The target is elicitor-responsive protein 3 isoform X2 from Cryptomeria japonica, or possibly one domain of it. The site consists mainly of strands and adjoining loops, where aromatic side chains lie among charged and polar ones.

Target sequence: MDGYGSLNPVLEITVHGCSKLKNMSFFTKQHPYVWLDYVGMEFRTTTHKEGGNNPTYNQKYYFRLIEDVDQLDVHVYSKNSVATDTFIGSGRVYLQRVLSVGYDETAWPIVDKHKKFAGEVKLSMAILQSEANLIAGKNYKNCT

Starting minibinder, 70 residues: MIEELMREFLEEKAEEIEDEDDLFIYNASKLTAFYLIDKLPLSEEEKEELKELFKKVYFEVFEEWEEENQ

This is the structural model for those sequences.
């Protein structure tokens, strides 16, 4: 058993929003959401109803860092009421900067299924040192 | 039976979402669940099945919550 307080650092990703999203709906604004996948740990944002090409979220997600895994996948879909959600695009987010410097704020390009530019996803990423605080579900304002 | 327990827990947490701290608690429940599943005296196949089940329920409950709160 690894010790308490020796757990791997936690990656915090804030999904700020998207810009320049390819519009898949001819007559109406699309309803985008962002999907994050880090080695099978998956999260999605809420749907920005009628968010169109430039949705905003400002939602945070936390991942247990895995040694030697320095990338994660991002996907953007548009929510449909009864049909399968529409794929807008996907991209690869590289963690080298946040791992080396502790912070990274970058707009990451995504491409559609034909490998054409489909927009950008703006993320802020930070390394946090307290996995125990996240697991407990309590906000320890004085992390030490 | 375990699926129902997962769903009840996740529905309770989803109903509590009012701000970013509450959303964080919902999101963190998966991290906690996977950590606990990894500690169980189960085969790797059984652990994977439990993780997939929790993930399925997690997203089902999240989507229901979203539909009711948007």
């Amino acid at each position: 058993m690894d010790g308490y307080g020796s757990l791997n650092p936690v990656l915090e990703i804030t999904v700020h929003g998207c810009s320049k999203l390819k519009n898949m709906s001819f007559f109406t604004k699309q309803h985008p959401y962002v999907w994050l996948d880090y080695v099978g740990m998956e999260f999605r944002t809420t749907t920005h109803k009628e968010g169109g090409n430039n949705p905003t979220y400002n939602q945070k997600y936390y991942f247990r860092l895995i040694e030697d895994v320095d990338q994660l996948d991002v996907h953007v879909y548009s929510k449909n009421s009864v049909a399968t959600d529409t794929f807008i695009g996907s991209g690869r987010v590289y963690l080298q900067r946040v791992l080396s410097v502790g912070y990274d704020e970058t707009a990451w390009p995504i491409v559609d299924k034909h490998k054409k530019f489909a927009g950008e996803v703006k993320l802020s990423m930070a390394i946090l040192q307290s996995e125990a605080n996240l697991i407990a579900g309590k906000n320890y304002k004085n992390c030490t | 039976m375990i699926e129902e327990l997962m769903r009840e827990f996740l529905e309770e947490k989803a109903e509590e979402i009012e701000d970013e701290d509450d959303l964080f608690i919902y999101n963190a429940s998966k991290l906690t669940a996977f950590y606990l599943i990894d500690k169980l005296p189960l085969s790797e196949e059984e652990k994977e099945e439990l993780k997939e089940l929790f993930k399925k329920v997690y997203f089902e409950v999240f989507e229901e919550w979203e539909e009711e709160n948007q």

All structures and binding changes here come from computer predictions of each variant's interface, not from measurements. The binder meets the site with its second and third helices. Every mutation is in the binder, and each variant is compared with the working design, the best so far.

## Variant 1

Is the binder worse after L23E and L31F? Yes, it is predicted to bind far worse. In the starting design, these helix 2 leucines rest against target Q59 and R64, respectively. The added charge at 23 or the larger ring at 31 may fit poorly, but the variant cannot be placed reliably on the target, and neither mutation can be singled out.

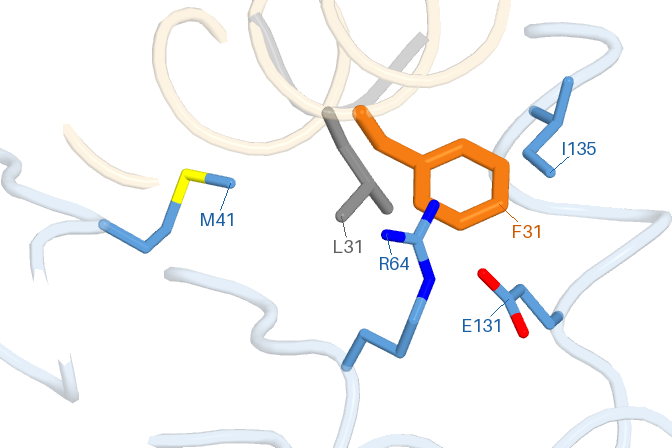
L31F laid onto the earlier pose, with the old side chain gray, the new one orange, and target M41, R64, E131 and I135 blue. Here and below, any dashes link polar atoms that lie close in one sampled model; the text follows the consensus of the predictions, so the two can differ.

## Variant 2

Does F59L weaken the interaction? Yes, the modelled interaction weakens. Binder F59, on helix 3, lies against target W35, E42, F43 and R44. Leucine is also hydrophobic but smaller, and may fill that space less well in this design. With no dependable pose, that remains an inference.

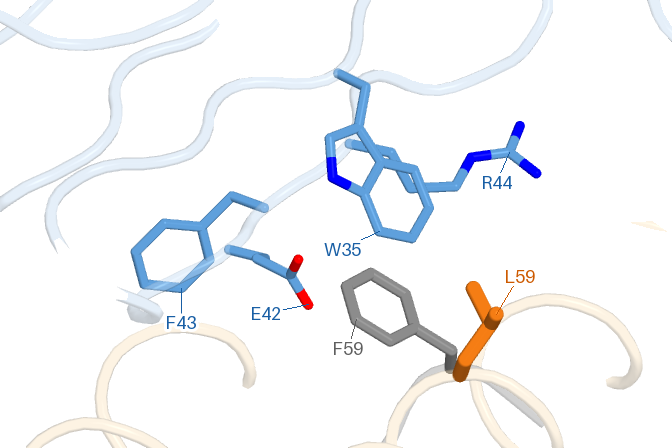
F59L beside target W35, E42, F43 and R44.

## Variant 3

Should K55H with F62Y be a priority to make? No, predicted binding falls sharply. On helix 3, binder K55 forms a salt bridge with target E42, while binder F62 covers target R44, T45 and T46. Histidine is shorter than lysine and mostly neutral, and tyrosine adds a hydroxyl that needs room. Either could matter, but the new contacts are uncertain.

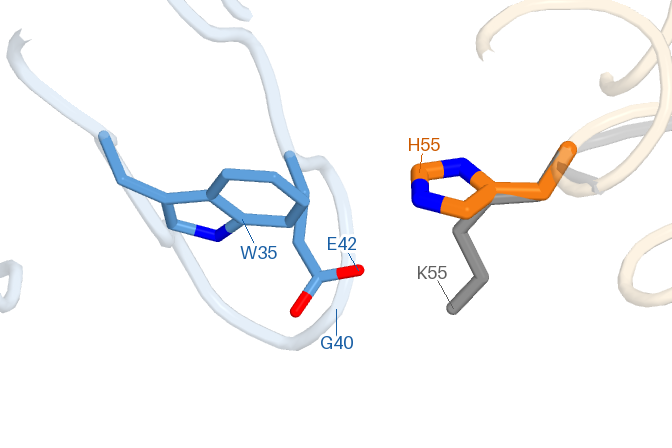
K55H laid onto the earlier pose, near target W35, G40 and E42.

## Variant 4

Do F24I, N27M and F59Y leave binding better or worse? Much worse, by prediction. On helix 2, binder F24 touches target Y62 and L134, and binder N27 hydrogen-bonds to the backbone of target K60. Methionine cannot replace that amide's bond, a plausible cost. However, position 24 also loses its ring, position 59 gains a hydroxyl, and no reliable pose separates these effects.

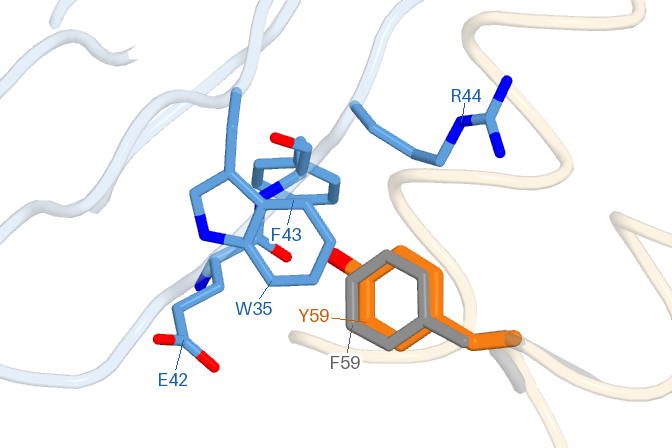
F59Y laid onto the earlier pose, near target W35, E42, F43 and R44.

## Variant 5

What is the impact of K39Q, K55I and E63D on binding? Negative, the prediction suggests. Binder K39, on helix 2, has no lasting target contact. On helix 3, binder K55 pairs with target E42, and binder E63 with target R44 and K79. Isoleucine removes a charge and aspartate shortens the acid's reach, which may disturb this region, although the variant's placement is unresolved.

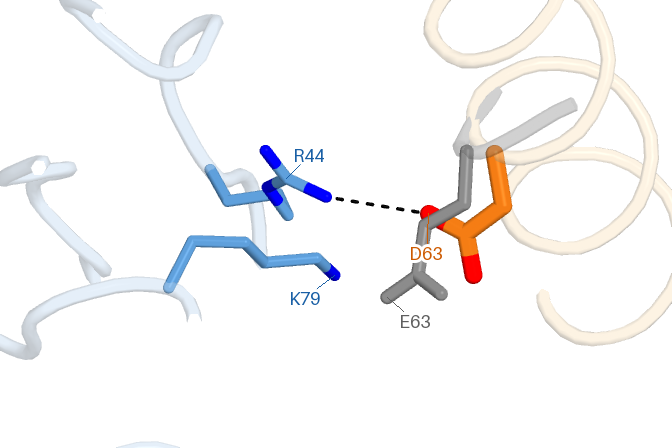
E63D with target R44 and K79.

## Variant 6

Do L23K and F59M make a poorer binder than the working design? Yes, computed binding is far poorer. A charged side chain replaces the leucine beside target Q59, and a flexible one replaces the ring beside target W35. Both could loosen the packing, but there is no trustworthy pose to check.

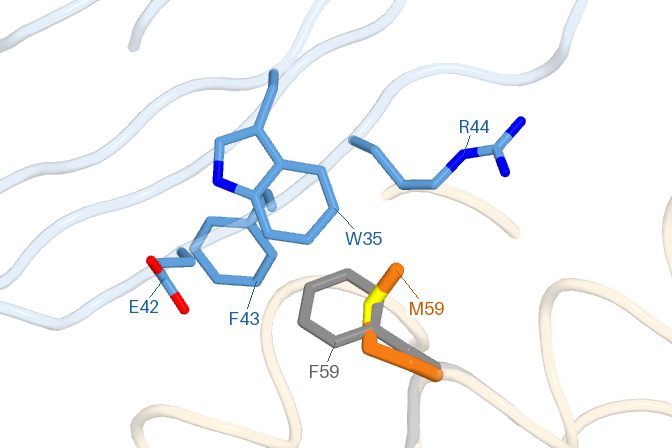
F59M laid onto the earlier pose, near target W35, E42, F43 and R44.

## Variant 7

Do D21A and F59W weaken the interaction? Yes, it is predicted to weaken greatly. Binder D21, on helix 2, only grazes target N139, whereas binder F59 is closely surrounded. Crowding by the bulkier tryptophan is a reasonable guess, though the complex is too uncertain to show it and D21A may contribute.

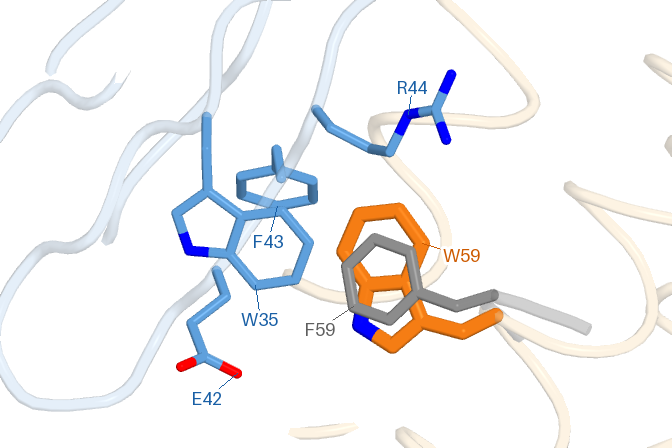
F59W with target W35, E42, F43 and R44.

## Variant 8

Does F59Y alone deserve priority? No, expected binding falls. The pose is again uncertain, but the added hydroxyl apparently suits the patch around target W35 and F43 poorly. The loss is smaller than in variant 4, suggesting that F24I, N27M or both do further harm there.

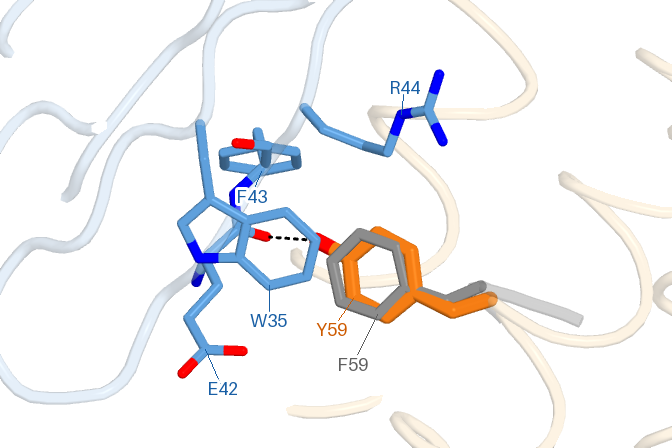
F59Y with target W35, E42, F43 and R44.

## Variant 9

Is binding better or worse with F24S, K30Q and F59L? Better, in the prediction, and all three enter the working design. Binder S24 gives up the ring's packing against target Y62 and L134 and only brushes target K60 and Y62. On the same helix, binder Q30 keeps the lysine's hydrogen bond to the target E42 backbone and its contact with target F43, but leaves target M41. Binder L59 rests on target W35.

These sparser contacts do not explain the gain. Since F59L alone is harmful, the change at 24, at 30 or at both appears to offset it or to alter how leucine fits.

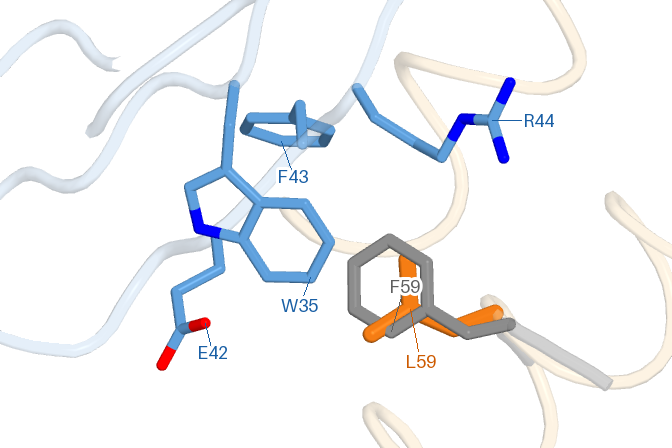
F59L with target W35, E42, F43 and R44.

## Variant 10

How do L31M, Y35A and E66Y affect binding? The predicted effect is strongly negative. On helix 2, binder L31 sits against target V10, R64 and E131, and binder Y35 makes only glancing contacts. On helix 3, binder E66 forms a salt bridge with target R44 and hydrogen-bonds to target T47. Tyrosine cannot keep that salt bridge, a possible cause, but with no settled pose the helix 2 mutations remain suspects too.

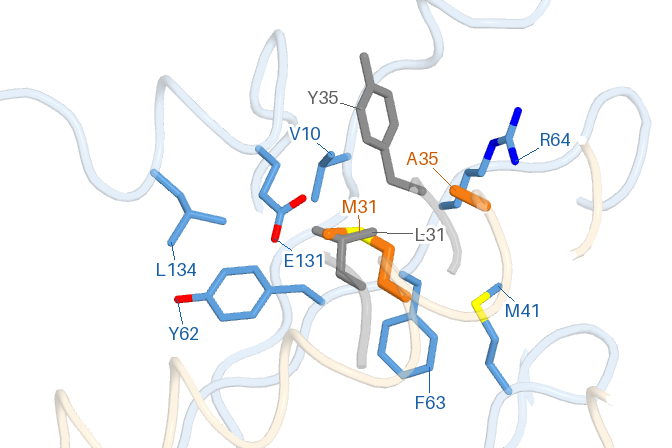
L31M and Y35A among target V10, M41, Y62, R64 and E131.

## Variant 11

Is the binder worse after E66D? No, it is predicted to bind better, and the mutation is kept. Aspartate preserves the salt bridge to target R44, the packing against target T46 and T47, and the hydrogen bonds to T47. Nearby, binder E67 gains a salt bridge with target K79, while binder E63 loses its bridge to target R44. The shorter acid may hold the same partners with less flexibility.

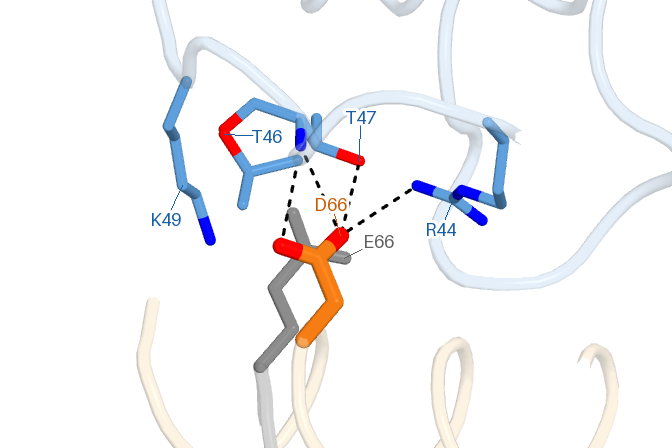
E66D with target R44, T46, T47 and K49.

## Variant 12

Do S24R, K55D and F62V weaken the interaction? Yes, the computed loss is large. Binder R24 gains packing against target K60 and Y62, and binder L59 reaches target F43. However, binder D55 loses the salt bridge to target E42 and a hydrogen bond to the target G40 backbone. Binder V62 keeps target R44 but no longer covers T45 and T46. Placing one acid near another and removing the ring could each outweigh the gains.

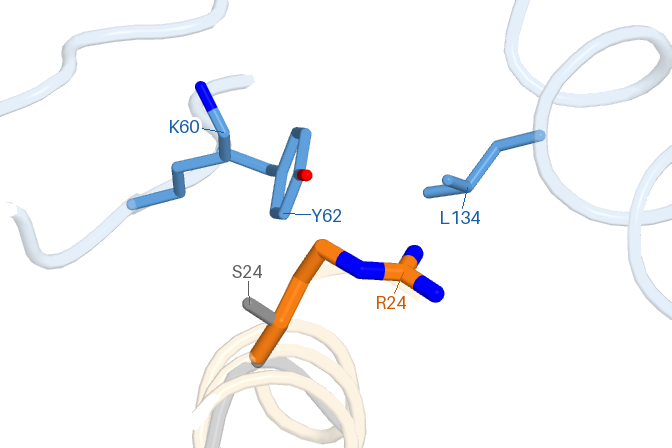
S24R with target K60, Y62 and L134.

## Variant 13

Should Q30Y be prioritized? No, modelled binding drops. Tyrosine retains the contact with target F43 and the hydrogen bond to the target E42 backbone. It also reaches target M41, but binder F34 loses its own contact there, so the new ring may be displacing a useful neighbour.

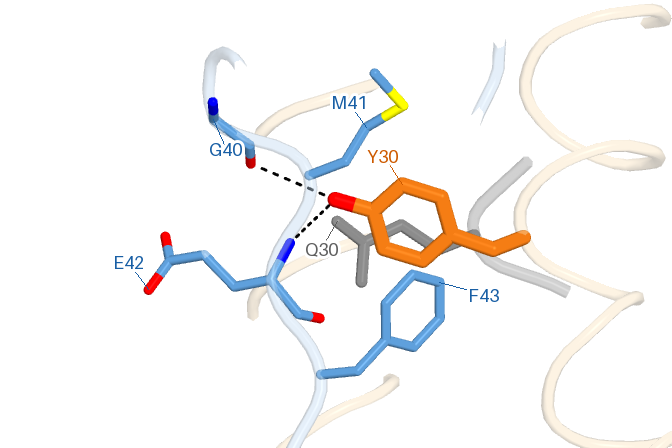
Q30Y with target G40, M41, E42 and F43.

## Variant 14

Do I25L and D38Y leave binding better or worse? Neither, as predicted binding is about equal, and the working design stands. Both lie on helix 2, where position 25 makes no consistent contact before or after. Position 38 trades a salt bridge with target R64 for packing against target Y4, perhaps an even exchange.

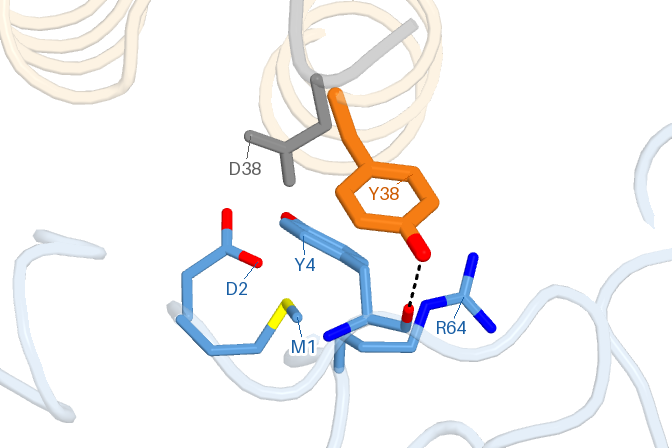
D38Y with target M1, D2, Y4 and R64.

## Variant 15

What impact does E67R have on binding? The expected impact is negligible, so it is not kept. Reversing this helix 3 charge removes the salt bridge to target K79, and arginine finds no steady partner. That bridge probably contributes little, as is common for charge pairs exposed to water.

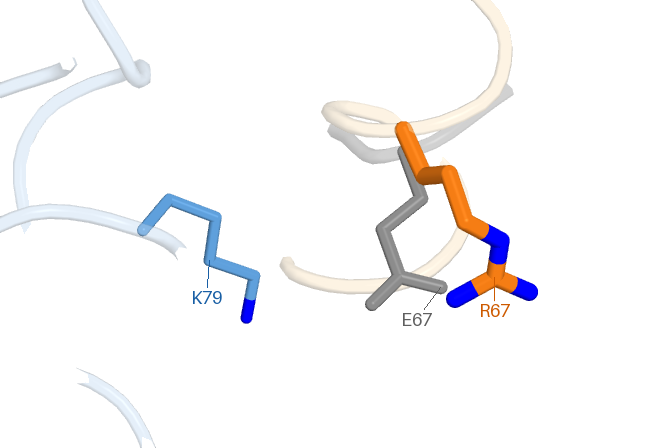
E67R with target K79.

## Variant 16

Is the binder worse after K13L and Y58H? No, predicted binding improves, and both are kept. Position 13, on helix 1, has no steady target contact in either form. On helix 3, histidine lies against target F43 as tyrosine does. Binder Q30 loses its hydrogen bond to the target E42 backbone, and binder K55 loses its packing and salt bridge with that residue. The contacts leave the gain unexplained, and neither mutation can take sole credit.

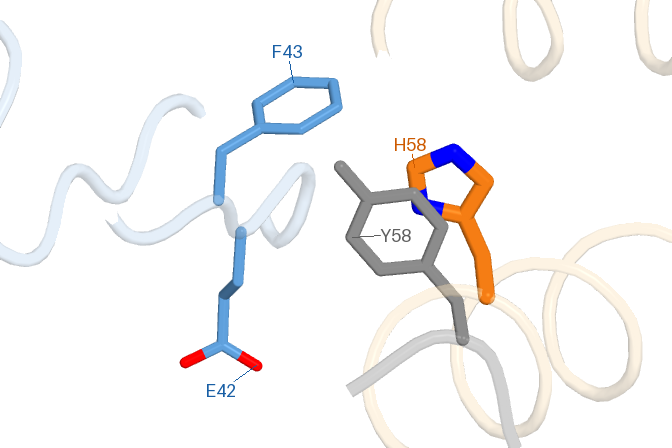
Y58H with target E42 and F43.

## What the target wants

The best design carries K13L, F24S, K30Q, Y58H, F59L and E66D. It is predicted to bind far better than the start, with a confidently modelled interface.

Final sequence: MIEELMREFLEELAEEIEDEDDLSIYNASQLTAFYLIDKLPLSEEEKEELKELFKKVHLEVFEEWDEENQ

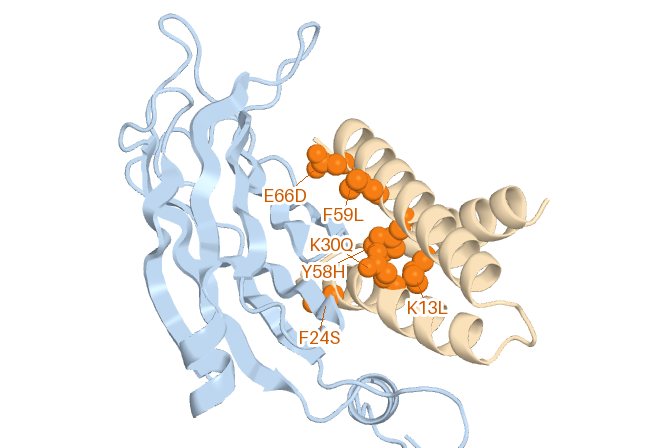
The final complex, with the target pale blue, the binder pale orange and side chains that differ from the start as orange spheres.

The predictions favor hydrophobic packing held by well-placed polar groups. On helix 2, binder L23 meets target Q59, binder L31 and F34 cover the patch around target V10, M41, Y62 and R64, and the amide of binder N27 bonds to the target K60 backbone. Glutamine is preferred to tyrosine at 30.

On helix 3, they favor a ring at 58 against target F43, phenylalanine at 62 across target R44 to T46, and a short acid at 66 engaging target R44 and T47. That aspartate is the only gain traced to a single mutation. Position 59 suits a hydrophobic side chain against target W35, with leucine succeeding only in designs that also carry binder S24 and Q30. Binder positions 38 and 67 appear tolerant.

The predictions argue directly against tyrosine at binder position 30 or 59. On the weaker evidence of combined mutations, they also discourage a charge at 23, replacing binder N27, L31, K55 or F62, and removing the acid at 66.